Interviewer: What surface does this nanobody cover?

Designer: A largely helical face of a prophage protein from Pectobacterium, along with a connecting loop. Leucines and alanines lie there among polar and charged side chains.

Interviewer: The target sequence is: MNGQHLEVVTCVEHANVMNKQARAVLSMWLDSLSNEAQDEEEANLVAAVLSLVAGAINHLDKATEVRNAPTSTK

The starting nanobody is: EVQLVESGGGVVQPGRSLRLSCAASGFRIKYSSMHWVRQAPGKGLEWIGNILRDGSTSYNPSLKSLVTISRDDSTNTLYLQMNSLRAEDTAIYYCARSFYAEGSSDVSQFQSWGKGTLVTVSS

Modelled complex:
Amino acid sequence: MNGQHLEVVTCVEHANVMNKQARAVLSMWLDSLSNEAQDEEEANLVAAVLSLVAGAINHLDKATEVRNAPTSTK
Amino acid sequence: EVQLVESGGGVVQPGRSLRLSCAASGFRIKYSSMHWVRQAPGKGLEWIGNILRDGSTSYNPSLKSLVTISRDDSTNTLYLQMNSLRAEDTAIYYCARSFYAEGSSDVSQFQSWGKGTLVTVSS
Repeated sequence: MNGQHLEVVTCVEHANVMNKQARAVLSMWLDSLSNEAQDEEEANLVAAVLSLVAGAINHLDKATEVRNAPTSTK
Repeated sequence: EVQLVESGGGVVQPGRSLRLSCAASGFRIKYSSMHWVRQAPGKGLEWIGNILRDGSTSYNPSLKSLVTISRDDSTNTLYLQMNSLRAEDTAIYYCARSFYAEGSSDVSQFQSWGKGTLVTVSS
């Protein structure tokens, strides 16, 4: 359990770093787009993907926080 | 460069209304989830509510009847309307940006924050 637990946490943290890098690229892409009609479809697609990546980051952050939290909190 | 600037704070009498503004630059608020958060003296951050990309809003249940969030995409400005102000509404008010589409009251996940504007409700 302890060794496999550490390996799982390490994999999750590495995946989360990749997600944070994707979030950075997607946010720069979104921020380059206007709210004019020519950009609207692209902006909504980028925003949708960005939301999914942000959601994944939120879940993975919570997963590693729980595994790293003191045992006194359950 | 992303920047959020709140304005409209000041001293108001109890029972009055106040509208706060948050001017955004470096991004289009239309494509993000936007939030209002406040911090009363000596207290932690309290989430007020949000407006999502599709224009839908959600509010802290304890404040729902007192506040309204709106935005103006053409001026890239977020608004907080507060009614029937009380002394306990004295706080620094912040706007914040989140990429999370479902909306979250978890302020630790907000990506960008303004510097805040002080509202003092005093008789």

How should I read the comparisons?

Designer: All structures and binding changes are computed predictions, not laboratory measurements. Each variant is compared with the parent, the best design so far. Numbering runs sequentially along each chain, without an antibody scheme.

Interviewer: In the binder's CDR3, Gln109 rests against target Asn58 and hydrogen-bonds to it. Does Q109Y compromise recognition?

Designer: No, predicted recognition improves, and this becomes the parent. Tyr109 keeps both interactions, while binder Asp106 gains a salt bridge to target Lys62 and binder Ser108 a hydrogen bond to Asn58. The ring may help settle the loop against the helix.

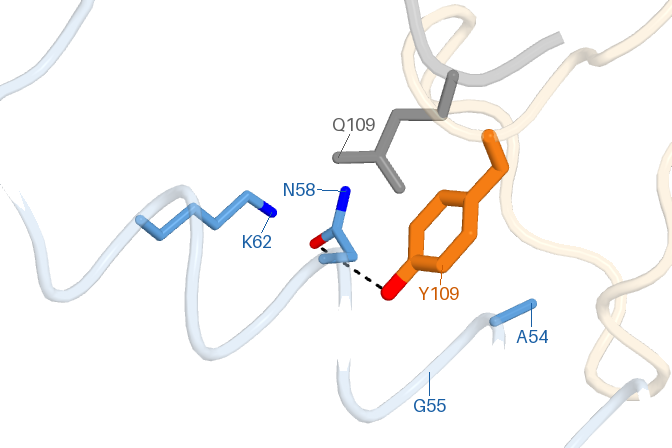
Q109Y, with the old side chain gray, the new one orange, and target Ala54, Gly55, Asn58 and Lys62 blue. Only one of the repeated predictions is pictured each time, with dashes for its possible hydrogen bonds; the discussion ignores those that don't recur across predictions.

Interviewer: Phe99 in CDR3 lies against target Arg23, Ser27 and Leu50. Is the F99Y variant a stronger or weaker binder than the parent?

Designer: Far weaker, by prediction, with no reliable placement on the target. Perhaps the site cannot accommodate an added hydroxyl, which needs both room and a hydrogen-bond partner.

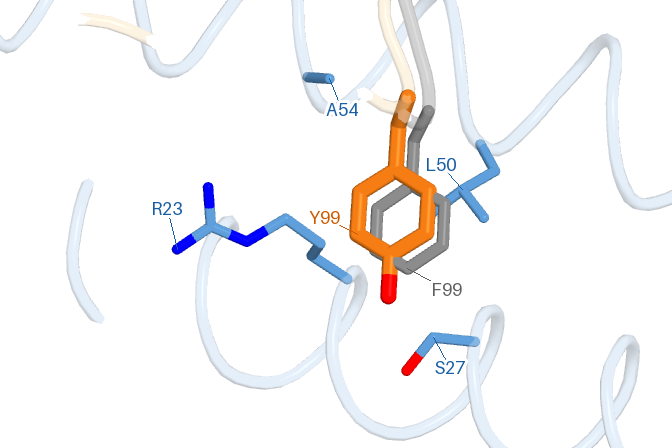
F99Y beside target Arg23, Ser27, Leu50 and Ala54.

Interviewer: Phe27 in CDR1 grazes target Asp31, which forms a salt bridge with Arg97 in CDR3. Would F27V with R97K make binding worse or better?

Designer: Much worse in the prediction, and no convincing complex forms. Lysine keeps the charge but has less reach, and valine removes aromatic bulk. Either could be responsible.

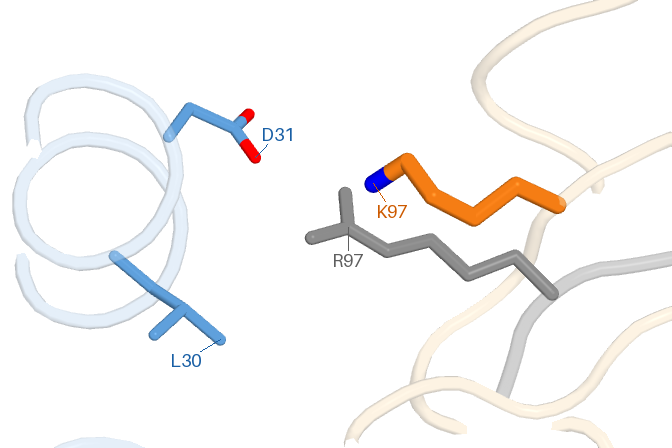
R97K beside target Leu30 and Asp31.

Interviewer: Lys30 in CDR1 forms a salt bridge with target Glu40, and Gln111 in CDR3 leans on target Arg23. With K30S and Q111W as the only differences, would binding stay the same?

Designer: No, it is expected to fall sharply, and the binder's position becomes uncertain. The cause could be the missing charge, the bulky tryptophan or both.

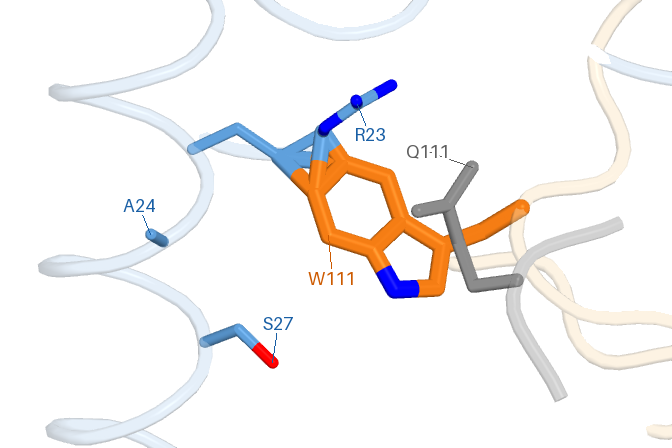
Q111W beside target Arg23, Ala24 and Ser27.

Interviewer: Ser108 in CDR3 hydrogen-bonds to target Asn58. Does the S108Y variant bind less or more avidly than the parent?

Designer: Less avidly, as modelled. Tyrosine only brushes target Asn58 and Lys62, and binder Ala101 loses its backbone hydrogen bond to target Ser51. A small polar side chain seems to fit better here.

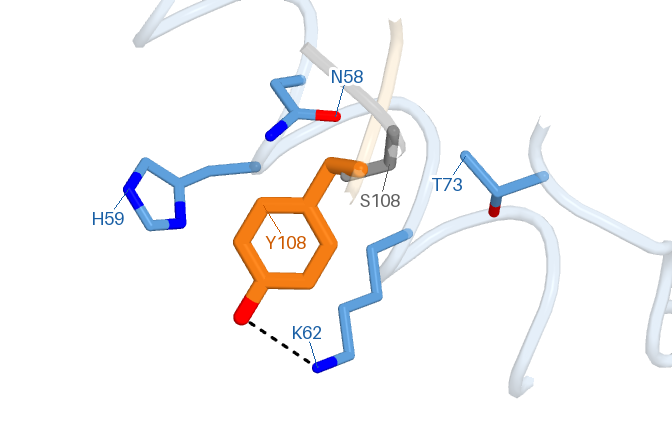
S108Y near target Asn58, His59 and Lys62, with the parent overlaid on the variant's pose.

Interviewer: Arg53 in CDR2 rests on target Ala47, and binder Phe99 on target Arg23, Ser27 and Leu50. Do R53Y and F99H together compromise recognition?

Designer: Yes, predicted recognition suffers badly, leaving no dependable pose. Histidine is more polar than phenylalanine, and tyrosine lacks arginine's charge and flexibility, but this pair cannot separate their effects.

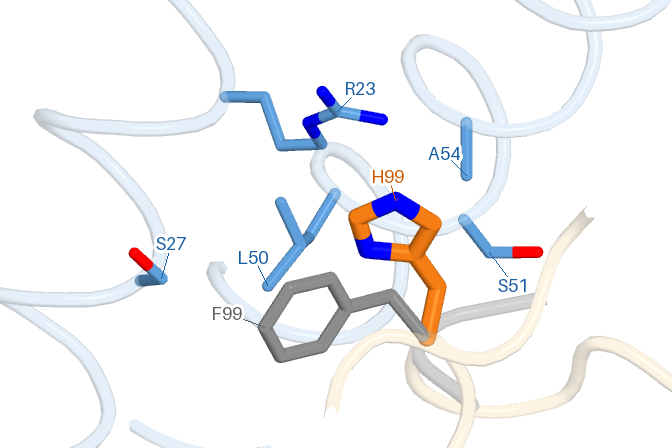
F99H overlaid on the parent's pose, near target Arg23, Ser27 and Leu50.

Interviewer: Binder Lys30 pairs with target Glu40, while binder Tyr109 packs against and hydrogen-bonds to target Asn58. Is a variant with K30Y and Y109H stronger or weaker?

Designer: Its computed binding is far weaker, with no trustworthy arrangement to inspect. Removing the lysine's charge is a plausible cause, though the smaller ring at 109 may contribute.

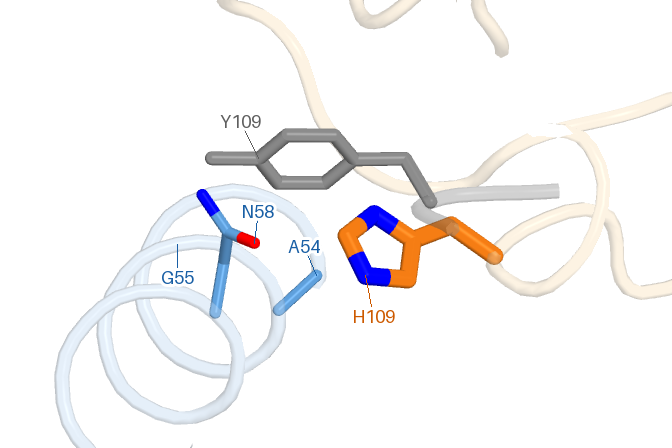
Y109H beside target Ala54, Gly55 and Asn58.

Interviewer: Tyr31 in CDR1 contacts target Leu30, Glu40 and Ala43, and hydrogen-bonds to the backbone of target Ser34. Would Y31F make binding worse or better?

Designer: Neither, by prediction, so the parent stays. Phenylalanine loses the hydrogen bond but keeps the packing, suggesting that the ring matters more than its hydroxyl.

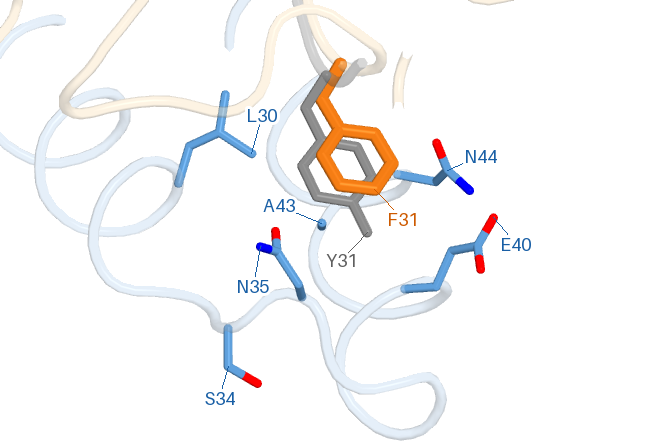
Y31F beside target Leu30, Ser34, Glu40 and Ala43.

Interviewer: Back to binder Arg53, against target Ala47. If R53Y were the only difference, would binding remain the same?

Designer: No, modelled binding drops steeply, without a settled pose. A rigid ring may fit poorly where a flexible, charged chain lies. This replacement could account for the earlier result with F99H, whose own effect remains unknown.

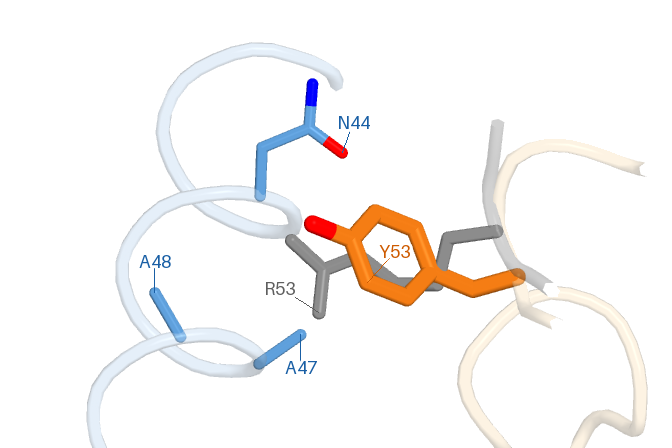
R53Y beside target Asn44, Ala47 and Ala48.

Interviewer: And binder Ser108, with its hydrogen bond to target Asn58: does S108L bind less or more avidly?

Designer: Less avidly, the prediction says. Leucine lies against target Lys62 and the binder shifts. Its Tyr100 gains contact with Asn58, but its Tyr31 and Asp73 lose hydrogen bonds to target Ser34 and Asn35. As with tyrosine, extra bulk seems a poor trade for serine's bond.

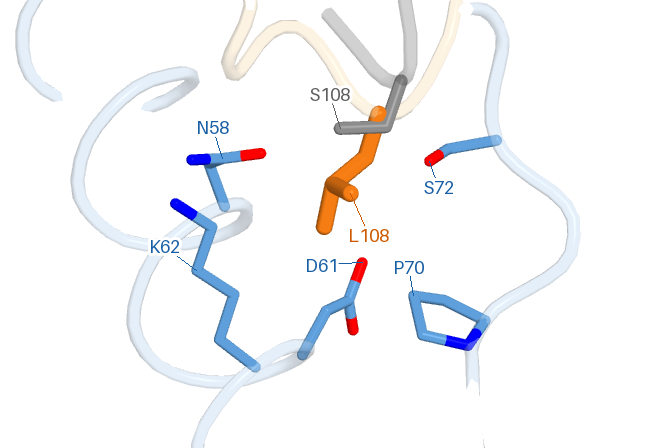
S108L beside target Asn58, Asp61 and Lys62.

Interviewer: In CDR3, Arg97 and Asp106 form salt bridges with target Asp31 and Lys62, respectively. Does R97E with D106I compromise recognition?

Designer: Yes, severely in the prediction, and no credible complex emerges. Glutamate would probably repel Asp31, and isoleucine cannot pair with the lysine's charge. Their separate costs are unknown.

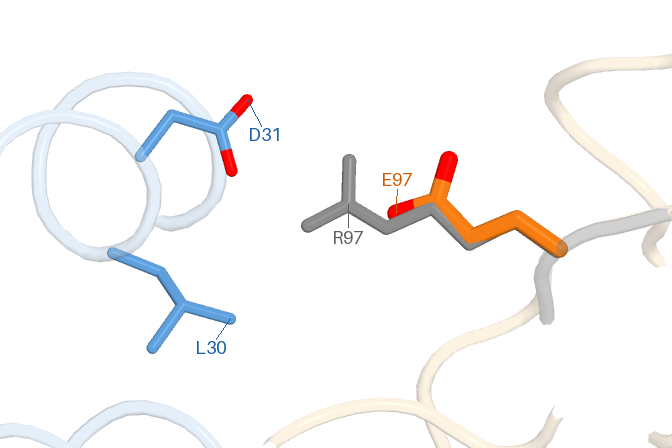
R97E overlaid on the parent's pose, near target Leu30 and Asp31.

Interviewer: Also in CDR3, Ala101 has a backbone hydrogen bond to target Ser51, and Glu102 has no lasting contact. Is a variant with A101D and E102R stronger or weaker?

Designer: Stronger, as computed, and both replacements carry forward. Asp101 keeps the backbone bond, while Arg102 lightly touches target Ser51 and Leu52. That contact or the rearranged charges may help, but neither replacement can take the credit alone.

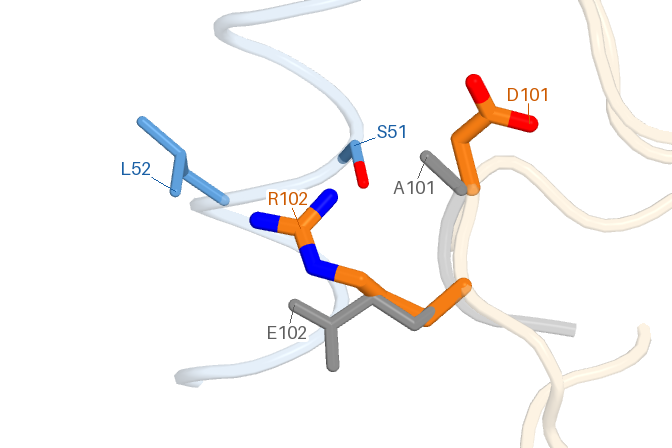
A101D and E102R beside target Ser51 and Leu52.

Interviewer: Binder Gln111 lies against target Arg23. Would Q111D make binding worse or better?

Designer: Far worse, by prediction. Aspartate hardly reaches Arg23, despite their opposite charges. Binder Arg28 gains a hydrogen bond to the backbone of target Leu30, but the salt bridges to target Glu40 and Asp31 disappear, as does binder Tyr31's contact with target Asn44. A shorter, charged side chain may unsettle the wider interface.

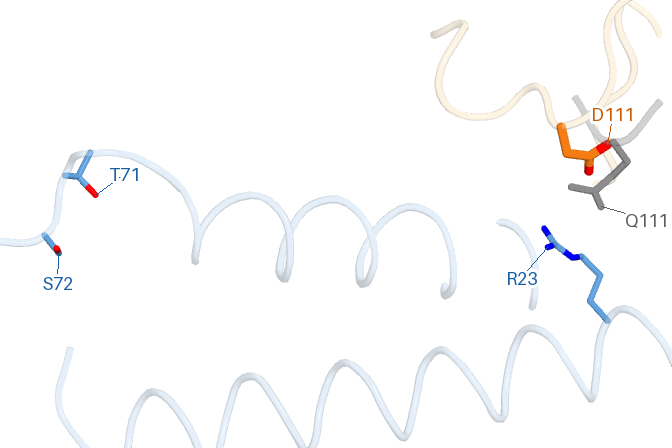
Q111D beside target Arg23, Thr71 and Ser72.

Interviewer: In this parent, binder Phe27 rests against target Asp31. With F27D alone, would binding stay the same?

Designer: No, it is predicted to decrease greatly, with no clear docking position. Aspartate may repel Asp31, or losing the hydrophobic side chain may disturb CDR1.

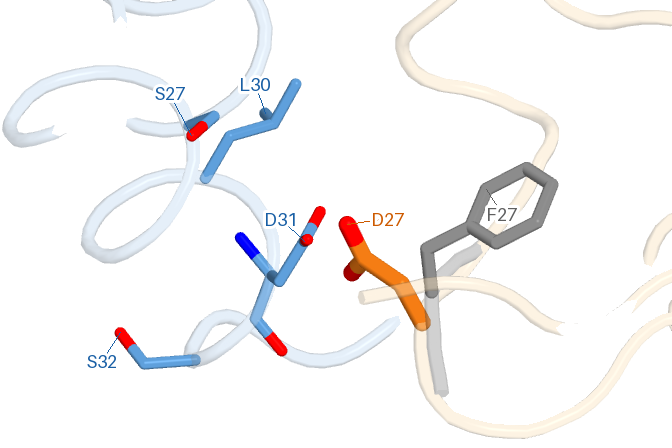
F27D overlaid on the parent's pose, near target Ser27, Leu30, Asp31 and Ser32.

Interviewer: Arg28 in CDR1 lies along the target's loop at Ser34 and Asn35. Does R28G bind less or more avidly?

Designer: Much less avidly, as modelled. Glycine just skims Asn35 and the binder moves, losing its Tyr31 contact with target Asn44 and its Ser108 bond to target Asn58. The long side chain probably braces the binder against that loop.

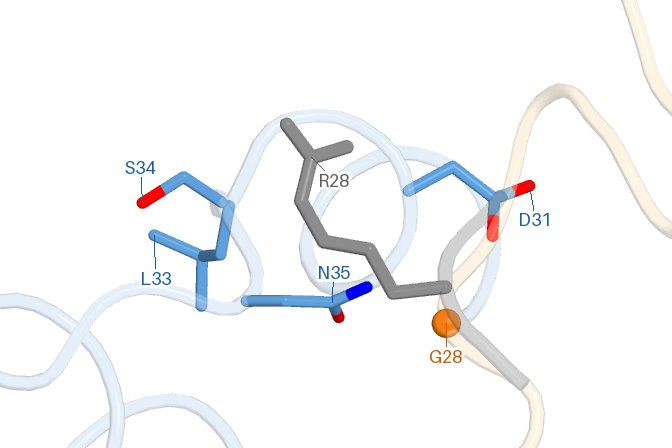
R28G beside target Asp31, Leu33, Ser34 and Asn35.

Interviewer: Ser112 in CDR3 makes no consistent target contact. Does S112N compromise recognition?

Designer: No, predicted recognition is essentially unaffected, and the parent stays. Asparagine also finds no regular partner, which may explain the tolerance.

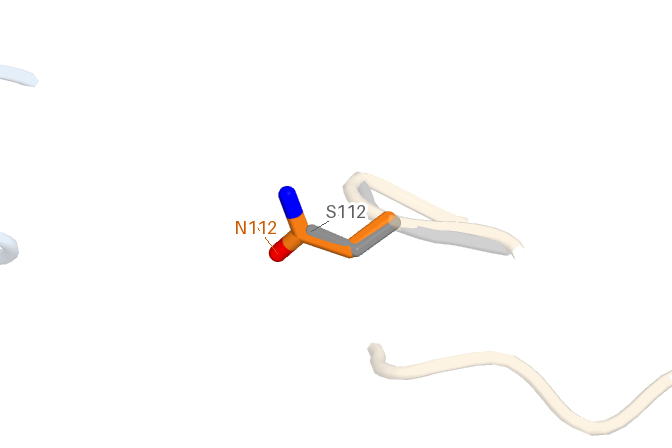
S112N, with no target residue close enough to draw.

Interviewer: At binder Arg53 again, lying on target Ala47, is the R53G variant stronger or weaker?

Designer: Far weaker in the prediction, and its placement is unreliable. Since both tyrosine and glycine fare badly, arginine's particular reach and polar tip seem to matter.

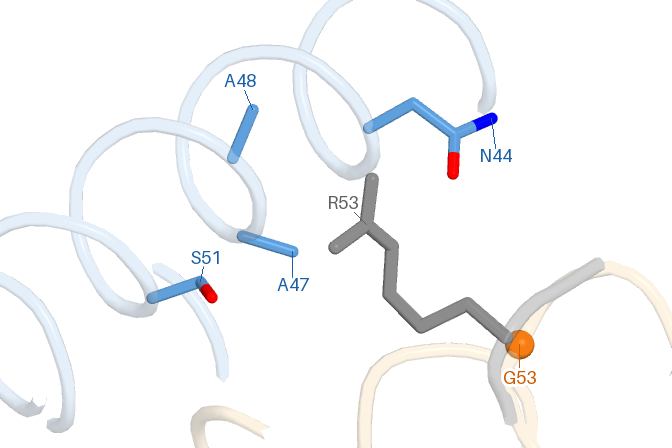
R53G overlaid on the parent's pose, near target Asn44, Ala47, Ala48 and Ser51.

Interviewer: Gly103 in CDR3 has no persistent contact with the target. Would G103P make binding worse or better?

Designer: Better, as computed, so this becomes the parent. Proline makes no stable contact either, so contacts do not explain the gain. It may stiffen the loop in a shape suited to binding.

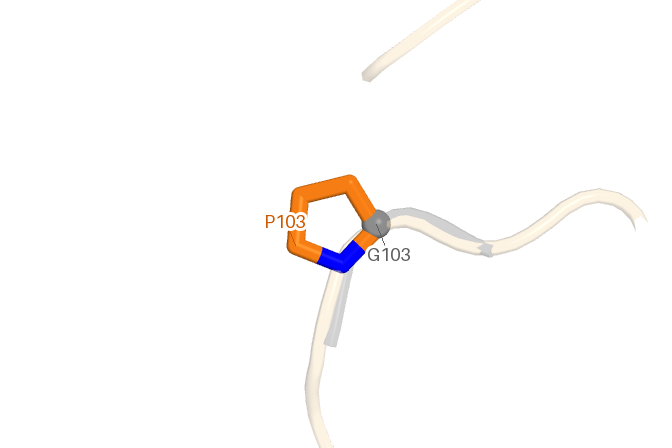
G103P, with no target residue near enough to show.

Interviewer: Binder Phe27 now only brushes target Asp31. If F27M were the sole difference, would binding remain the same?

Designer: Yes, it is expected to stay about level, and the parent is kept. Methionine makes the same light contact. Given the aspartate result, a sizeable hydrophobic side chain may be enough here.

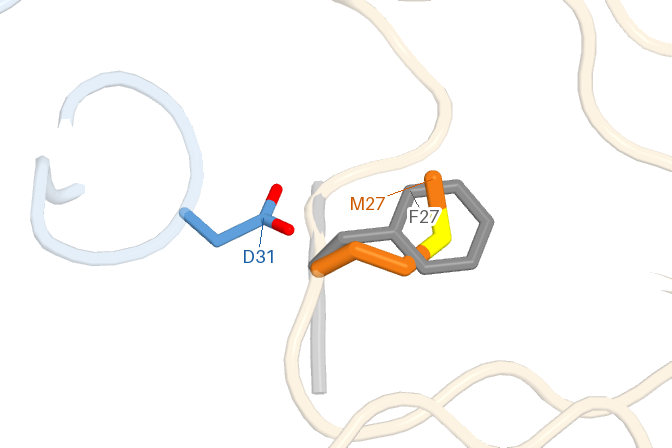
F27M beside target Asp31.

Interviewer: Which design is best overall?

Designer: The one carrying Q109Y, A101D, E102R and G103P. Its predicted binding is far better than the starting design's, although confidence in the modelled interface is moderate.

Its sequence is: EVQLVESGGGVVQPGRSLRLSCAASGFRIKYSSMHWVRQAPGKGLEWIGNILRDGSTSYNPSLKSLVTISRDDSTNTLYLQMNSLRAEDTAIYYCARSFYDRPSSDVSYFQSWGKGTLVTVSS

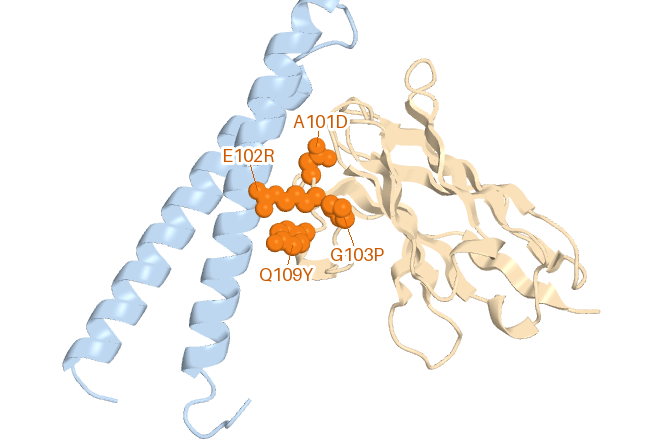
The whole final complex, with the target pale blue, the binder pale orange and side chains that differ from the start as orange spheres.

Interviewer: What does this target want from a binder?

Designer: The predictions favor complementary charges around aromatic packing. Binder Lys30, Arg97 and Asp106 pair with target Glu40, Asp31 and Lys62, though none is replaced on its own. Binder position 99 favors phenylalanine over tyrosine against target Arg23, Ser27 and Leu50, whereas position 31 accepts either ring.

They also favor long arginines at binder position 28, against target Asn35, and at 53, which in the best design lies on target Ala47 and hydrogen-bonds to target Asn44. Near target Asn58, the binder does best with a small, polar Ser108 beside an aromatic Tyr109. Its CDR3 also benefits from the Asp101 and Arg102 pair, from Pro103, and from keeping a neutral Gln111 against target Arg23.

In the binder, the predictions argue against aspartate at 27 or 111, glycine at 28 or 53, tyrosine at 53 or 99, and bulky side chains at 108.